# Designing a minibinder against MraZ

The target is the transcriptional regulator MraZ from Phycisphaerae.

Target sequence: MPSVGRKPKSWLVQEAHNFWSLAMIFTGSAELSIDAKGRLAIPAKFRSLLRPERDGTAWYCVPWRKHLLMLFTESRFQQLAEKGPATLMPPTQQAEAQADYFGFTERLEVDSAGRINIPQLHLELTELGKDVVMVGAGPRLEVMDRGQWLKDLHERFNKLPGVMQKLEG

Starting binder: SLARNQALASEFVDLLDRLEEQGKAERFTEKYPEARRLVEDMAAFNARYGGSENVFAIAAAFNRVMGSHDMPRILRLMREELAQ

This is the structural model for those sequences.
């Protein structure tokens, strides 16, 4: 049968897709290396819950601070962007922060080996070396400097109960 | 049991997409009101948590929605409808 164009998805389908997208929660960690060409494999344990037709085939990469990159699935990034605070003219500082946030953000295709090619600018901005750790951080993945992550590991663990109590307040 | 509920939700979305492609999704939820109530609960979840960064609240609420429904039965009925 000929395809005459794409029908809009029904409310039922839209709500079910949104529900799944919000419920995609990444956990665990993996020690990895960025190769000389800036490529980084995304471990199968993080990719195994994804479906190309629902979640997209790409990752949105955000350099956040020194030693930290954030990775969002395509669908999750689009959902957050649609439902973020940028609906009316936000305060000037918020508007400037949004422009920088989206301006640094890059959409990265995954190659046939499950790798993304991290832009040289992101490596420069974050100062990430080759040895990294990828951490499931709930709605996103985070890529951090492995040496720093290991150095801080016990301190982060020991502080966690106190931080969690503050977040519950 | 978050992983189990994620797998069930993933299958539900896949089967609902297939029903929609066959033009059957609305009729299915009319025929089986629990399926309609599931999507209504999903919509309420989406409205409450869309844009939230509180992953612990999201995970707990997600598990409550999934646990409030007989997902194995709903999924079986969807497969049967698709086979017709």
């Amino acid at each position: 049968m000929p395809s005459v164009g794409r029908k809009p998805k029904s409310w039922l389908v839209q709500e079910a897709h949104n529900f799944w997208s919000l419920a995609m929660i990444f956990t665990g960690s993996a020690e990895l290396s960025i190769d000389a060409k800036g490529r980084l494999a995304i471990p199968a344990k993080f990719r195994s819950l994804l479906r190309p037709e629902r979640d997209g085939t790409a990752w949105y990469c955000v350099p956040w601070r020194k030693h930290l990159l954030m990775l969002f699935t395509e669908s999750r990034f689009q959902q957050l962007a649609e439902k973020g605070p940028a609906t009316l003219m936000p305060p000037t500082q918020q508007a400037e922060a949004q422009a920088d946030y989206f301006g640094f953000t890059e959409r990265l295709e995954v190659d046939s080996a499950g790798r993304i090619n991290i832009p040289q600018l992101h490596l420069e901005l974050t100062e990430l070396g080759k040895d990294v750790v990828m951490v499931g951080a709930g709605p996103r993945l985070e890529v951090m400097d492995r040496g720093q992550w290991l150095k801080d590991l016990h301190e982060r663990f020991n502080k966690l109960p106190g931080v969690m109590q503050k977040l519950e307040g | 049991s978050l992983a189990r509920n994620q797998a069930l939700a993933s299958e539900f979305v896949d089967l609902l997409d297939r029903l929609e492609e066959q033009g059957k999704a609305e009729r299915f939820t009319e025929k089986y009101p629990e399926a309609r109530r599931l999507v209504e609960d999903m919509a309420a979840f989406n409205a409450r948590y869309g844009g939230s960064e509180n992953v612990f609240a999201i995970a707990a609420a997600f598990n409550r929605v999934m646990g409030s429904h007989d997902m194995p039965r709903i999924l079986r009925l969807m497969r049967e409808e698709l086979a017709q």

All structures and outcomes here are computed predictions, untested by experiment.

## Round 1: Glu53→Trp

Q: Could you say whether Glu53→Trp favors binding?

A: It is predicted to be neutral. Glutamate in this binder loop has no steady partner, while tryptophan reaches the target's Phe72 and Arg140, to no evident benefit. The starting binder remains the template, the best design so far, which only an improvement replaces.

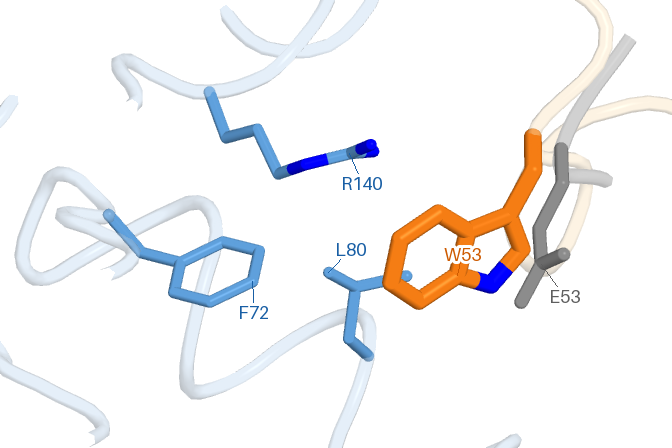
Glu53→Trp, with the old side chain gray, the new one orange and target Phe72, Leu80 and Arg140 blue. Only one of the repeated predictions is pictured each time, with dashes for its possible hydrogen bonds; the text counts only contacts that most of the models share.

## Round 2: Ala59→Met

Q: Would Ala59→Met make binding worse or better?

A: Neither, in the prediction. In helix 4, alanine only grazes the target's Ile25. Methionine rests against it, but that extra hydrophobic contact seems to add little.

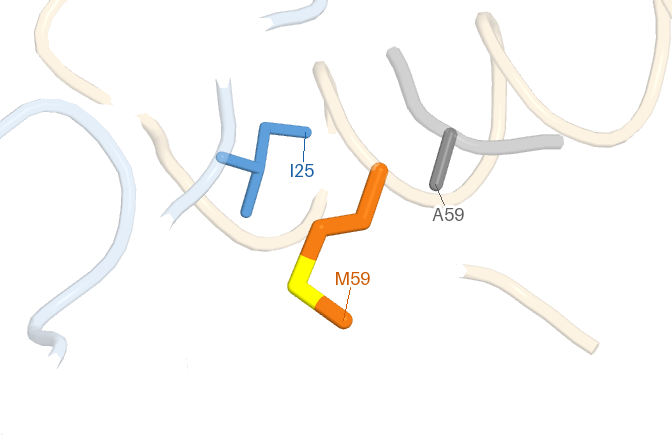
Ala59→Met beside target Ile25.

## Round 3: Glu20→Asp

Q: Does the Glu20→Asp variant lose affinity?

A: No, predicted affinity is preserved. The shorter acid in helix 1 still touches the target's Val13 but gives up the hydrogen bonds to target Ser10, which therefore look dispensable.

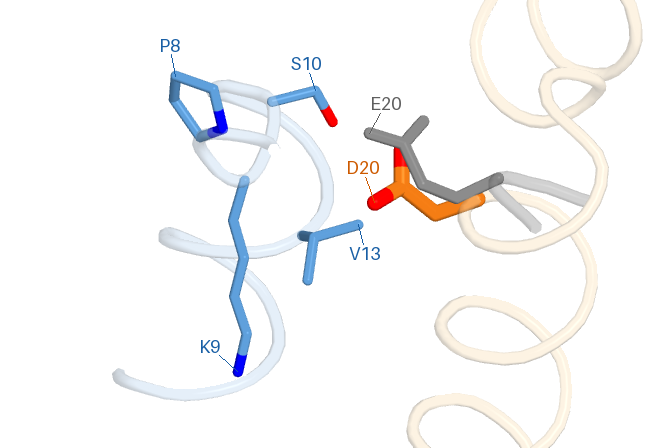
Glu20→Asp near target Lys9, Ser10 and Val13.

## Round 4: Ser10→Ala/Leu16→Phe/Tyr49→Phe

Q: Does Ser10→Ala/Leu16→Phe/Tyr49→Phe improve affinity?

A: No, predicted affinity is steady. In helix 1, Ala10 keeps contact with the target's Trp20 but loses serine's hydrogen bonds to target Arg54. The bulkier Phe16 adds target Ala16 to its neighbors, and Phe49, like tyrosine, only brushes target Leu22. Gains and losses may cancel.

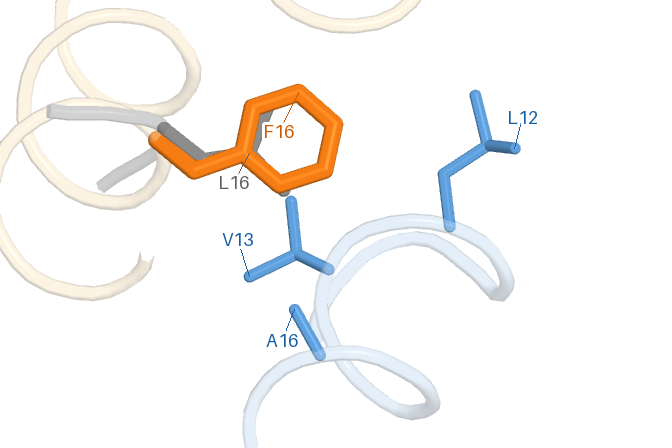
Leu16→Phe beside target Leu12, Val13 and Ala16.

## Round 5: Glu20→Asp/Val39→Ile/Pro72→Glu

Q: Is Glu20→Asp/Val39→Ile/Pro72→Glu harmful or helpful?

A: Neither; the modelled complex fares about the same. Asp20 again forgoes the bonds to target Ser10. Ile39 in helix 3 meets the target's Trp11 and Leu12 as valine does, and binder position 72 has no steady target contact either way.

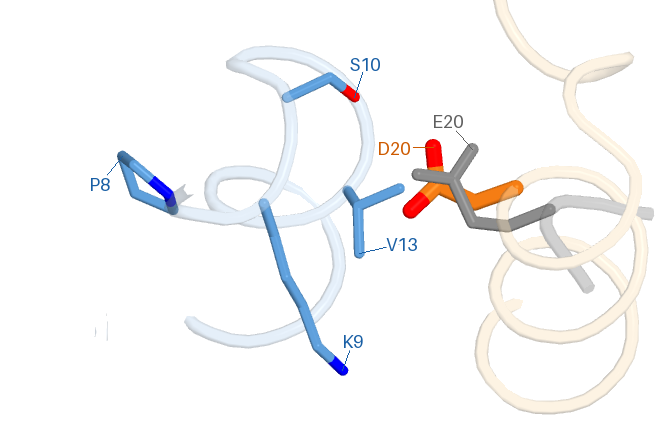
Glu20→Asp near target Lys9, Ser10 and Val13.

## Round 6: Glu26→Ile

Q: Is Glu26→Ile favorable for binding?

A: The prediction is neutral. Glutamate in helix 2 skims the target's Leu12, while isoleucine settles against it. The hydrophobic pairing suits, but binder Leu16, Thr29 and Val39 may already cover that leucine well enough.

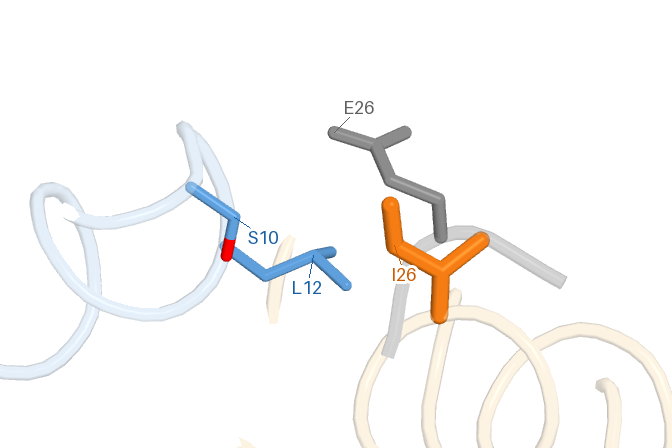
Glu26→Ile near target Ser10 and Leu12.

## Round 7: Phe45→Val

Q: Would Phe45→Val make this a worse binder or a better one?

A: Neither is expected. In helix 3, phenylalanine touches the target's Phe19 and Leu22, while valine reaches only Phe19. Binder Asn46 also leaves Leu22, but binder Ile58 moves against it, perhaps compensating.

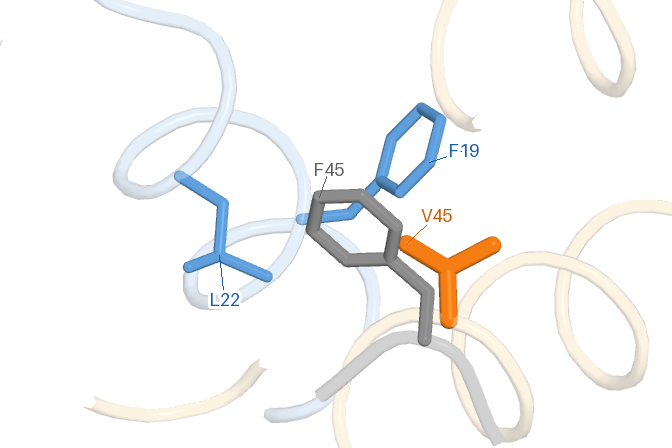
Phe45→Val beside target Phe19 and Leu22.

## Round 8: Val13→Glu/Glu20→Met/Val39→Tyr

Q: Does Val13→Glu/Glu20→Met/Val39→Tyr cost affinity?

A: No, computed affinity holds. Where valine offers only nonpolar contact, Glu13 hydrogen-bonds to the target's His17 and forms a salt bridge with its Arg54. However, binder Asp14 loses its bridge to that arginine, so one pairing may simply replace another. Met20 trades hydrogen bonds for contact along target Lys9 and Ser10, and Tyr39 keeps target Leu12 but loses Trp11.

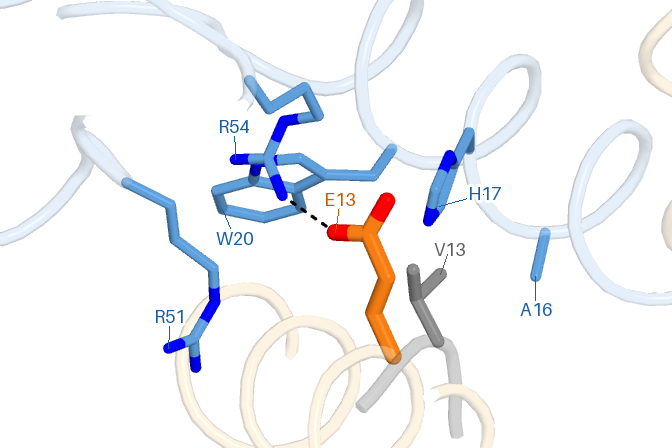
Val13→Glu among target His17, Trp20 and Arg54.

## Round 9: Thr29→Val/Glu53→Trp/Val55→Gly

Q: Could you tell me whether Thr29→Val/Glu53→Trp/Val55→Gly improves affinity?

A: Yes, predicted affinity improves, and this becomes the template. Trp53 lies against the target's Trp64, Met70, Phe72 and Arg140, a largely hydrophobic pocket suited to a broad ring. The backbones of binder Gly50 and Ser52 gain hydrogen bonds to target Arg76. Val29 keeps threonine's contact with target Leu12, while Gly55 stays close to target Gly138 and Pro139.

Tryptophan alone was neutral in round 1, so the accompanying changes appear to matter. Removing the side chain at 55, early in helix 4, may let the loop seat more deeply, though no variant isolates this.

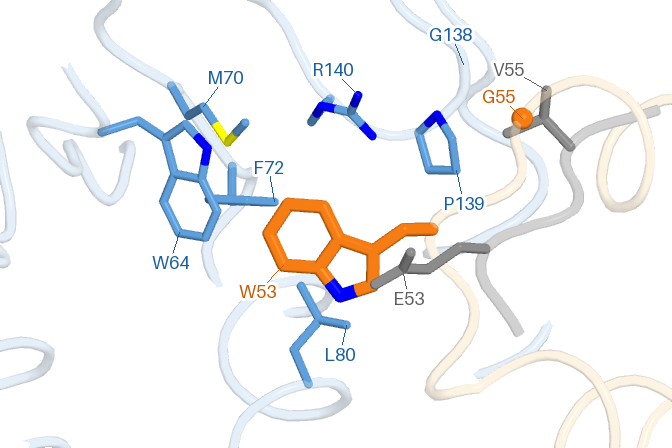
Glu53→Trp/Val55→Gly near target Trp64, Met70, Phe72, Pro139 and Arg140.

## Round 10: Val13→Ile/Glu20→Asn/Phe62→Met

Q: Is Val13→Ile/Glu20→Asn/Phe62→Met harmful or helpful?

A: It is predicted to be roughly neutral. The larger Ile13 extends to the target's Trp20, while Asn20 drops the bonds to target Ser10. In helix 4, Met62 loses target Ile25 but keeps Phe19 and Ala23, so a flexible hydrophobic chain seems an adequate substitute for the ring.

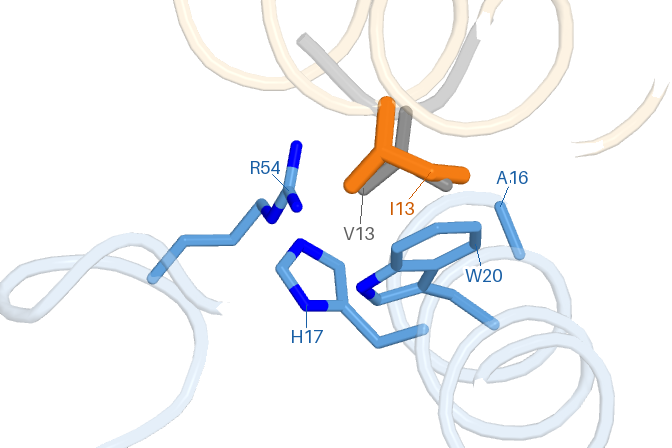
Val13→Ile among target Ala16, His17, Trp20 and Arg54.

## Round 11: Trp53→Phe

Q: Would you call Trp53→Phe favorable?

A: No, it is predicted to be unfavorable, and Trp53 stays. Phenylalanine touches the target's Phe72 and Leu80, and its backbone bonds to target Arg140, but it loses target Trp64 and Met70. The smaller ring probably cannot span the pocket.

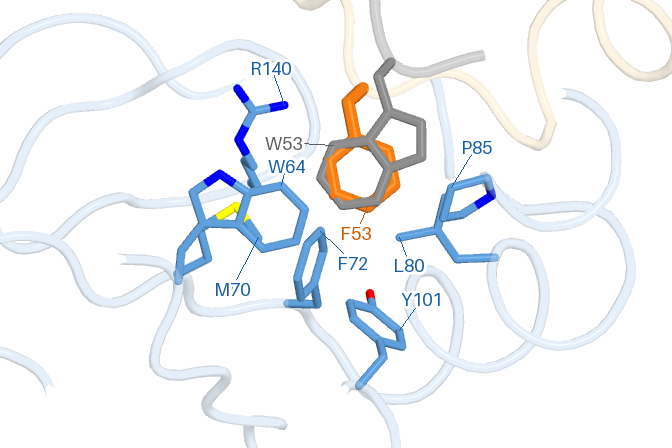
Trp53→Phe among target Trp64, Met70, Phe72, Leu80 and Arg140.

## Round 12: Asp17→Ile/Trp53→Ile/Met66→Val

Q: Would Asp17→Ile/Trp53→Ile/Met66→Val make binding worse or better?

A: Far worse, by prediction, so the template stands. Ile53 leaves the pocket largely empty, only skimming the target's Pro139 and Arg140. Ile17 cannot make aspartate's hydrogen bond to target His17 and touches target Val13 instead. Val66, like methionine, meets target Phe19. Losing tryptophan probably hurts, as in round 11, but the other changes may share the blame.

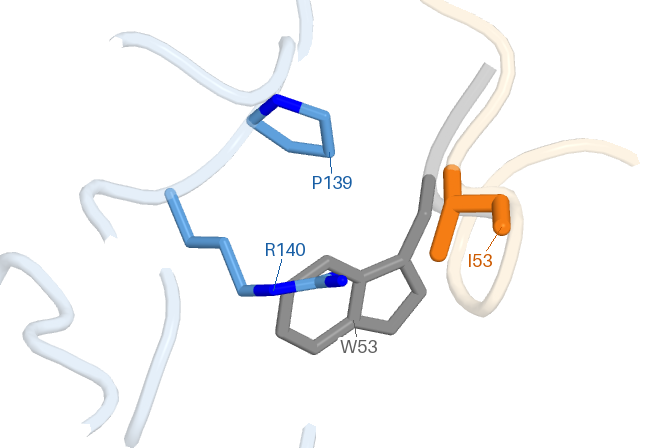
Trp53→Ile near target Pro139 and Arg140, with the old binder laid onto the new pose.

## Round 13: Ser10→Ala/Val13→Ile/Tyr49→Lys

Q: Does the Ser10→Ala/Val13→Ile/Tyr49→Lys variant lose affinity?

A: Yes, predicted affinity falls sharply, and the changes are dropped. Ala10 loses the hydrogen bonds to target Arg54, Ile13 adds target Trp20, and binder Trp53 slips off target Trp64. Ala10 and Ile13 each appeared in neutral rounds, which casts suspicion on Lys49 in helix 3. Its positive charge near target Arg76 could be unwelcome, but like tyrosine it makes only glancing contact, so the cause is uncertain.

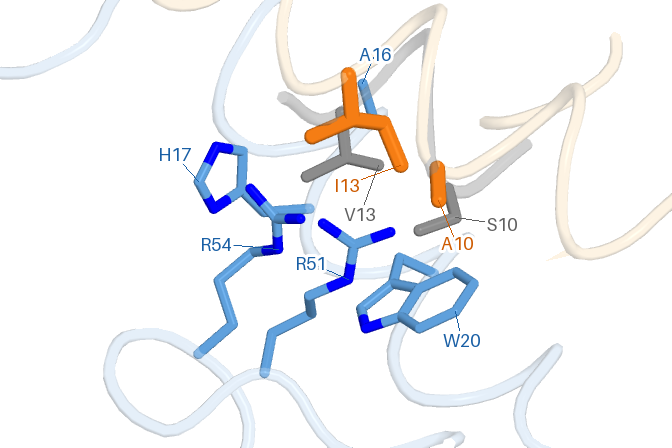
Ser10→Ala/Val13→Ile near target His17, Trp20 and Arg54.

## Round 14: Ala43→Arg

Q: Does Ala43→Arg improve affinity?

A: Yes, predicted affinity rises, and Arg43 joins the template. Alanine in helix 3 already touches the target's Trp11 and Glu15. Arginine keeps both contacts and adds a salt bridge to Glu15, the likely source of the gain.

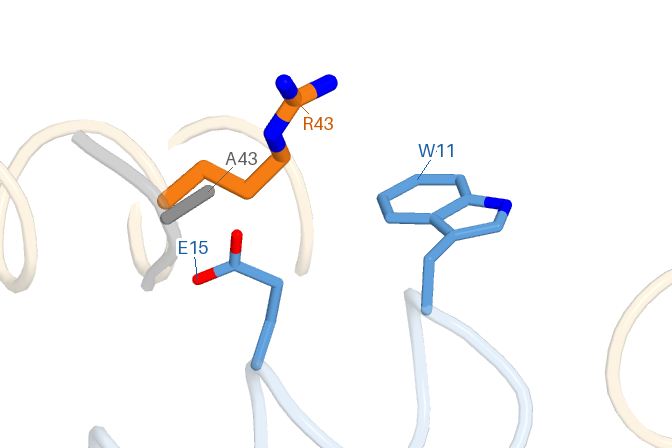
Ala43→Arg beside target Trp11 and Glu15.

## Round 15: Gln6→Asn

Q: Is Gln6→Asn harmful or helpful?

A: It is predicted to be very harmful, so Gln6 stays. From helix 1, glutamine lies along the target's Trp20 and hydrogen-bonds to the backbone of its Ala23 and Ile25. Asparagine, one carbon shorter, bonds to Trp20 instead, and binder Ser10 loses its bonds to target Arg54. The amide apparently needs glutamine's reach to anchor this helix.

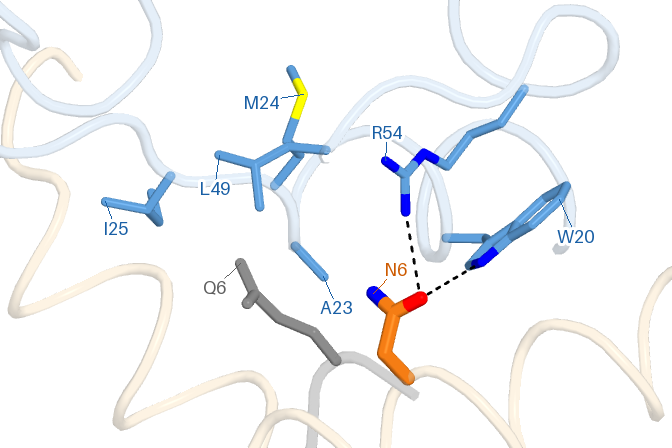
Gln6→Asn near target Trp20, Ala23, Ile25 and Arg54.

## Round 16: Gly50→Arg/Asn54→Arg/Phe62→Ala

Q: Is Gly50→Arg/Asn54→Arg/Phe62→Ala favorable?

A: No, it is predicted to be strongly unfavorable and is discarded. The variant cannot be placed reliably on the target, so its contacts are unknown. In the template, Gly50 bonds to target Arg76, Asn54 bonds to the backbone of target Leu167, and Phe62 covers target Phe19, Ala23 and Ile25. Added bulk, charge repulsion or lost hydrophobic contact could each contribute.

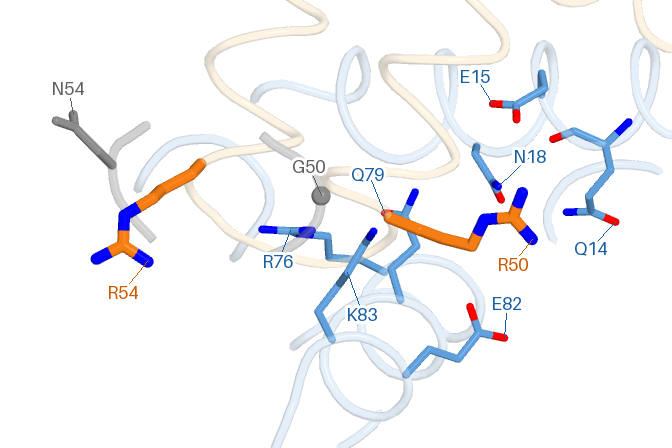
Gly50→Arg/Asn54→Arg near target Arg76, Gln79 and Lys83, with the variant laid onto the earlier design's pose.

## Round 17: Val13→Leu/Asn54→Asp/Phe56→Leu

Q: Would Val13→Leu/Asn54→Asp/Phe56→Leu make binding worse or better?

A: Neither, in the prediction, so the template is unchanged. Leu13 adds contact with the target's Trp20, while Asp54 and Leu56 let go of target Leu167 and Met164, respectively. Those contacts near the target's C-terminus may matter little, or Leu13 may offset their loss.

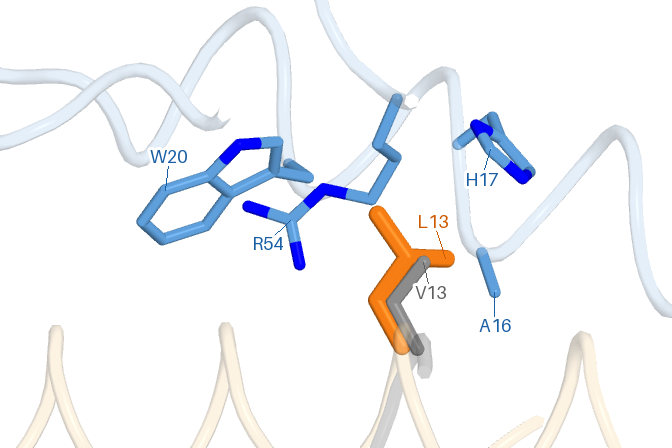
Val13→Leu among target Ala16, His17, Trp20 and Arg54.

## What the predictions favor

The best design carries Thr29→Val/Ala43→Arg/Glu53→Trp/Val55→Gly and is predicted to bind far better than the starting binder, with a confidently modelled interface.

Final binder: SLARNQALASEFVDLLDRLEEQGKAERFVEKYPEARRLVEDMRAFNARYGGSWNGFAIAAAFNRVMGSHDMPRILRLMREELAQ

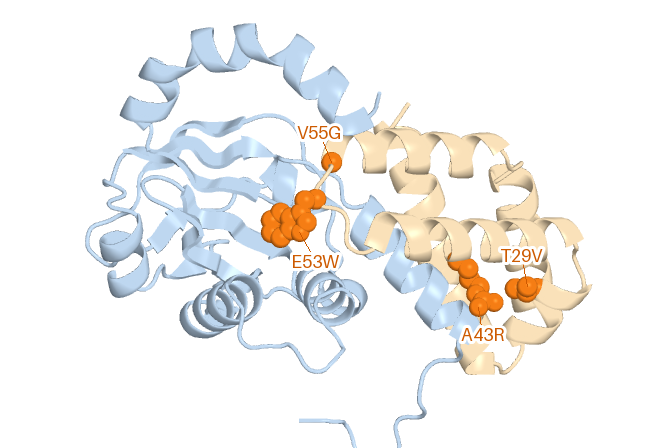
The final complex, with the target pale blue, the binder pale orange and side chains that differ from the start as orange spheres.

The predictions favor a hydrophobic face against the target's helix from Trp11 to Ala23. Binder Leu16, Val29 and Val39 cover target Leu12, while binder Met42, Phe45, Phe62, Val65 and Met66 surround target Phe19. Several of these tolerate other hydrophobic residues, but extra contact at binder positions 26 and 59 brings no clear gain.

Single changes point to more exacting needs in the binder: glutamine at 6 to reach the target's backbone, arginine at 43 to pair with target Glu15, and tryptophan at 53 to fill the pocket by target Trp64, Met70 and Phe72. That tryptophan helps in the company of Val29 and Gly55. Binder positions 13 and 20 are more forgiving.

The predictions argue against shortening Gln6 or shrinking Trp53. Less certainly, since these changes came in groups, they discourage positive charge at binder positions 49 and 50 near target Arg76, removing Asp17's hydrogen bond, and cutting Phe62 down to alanine.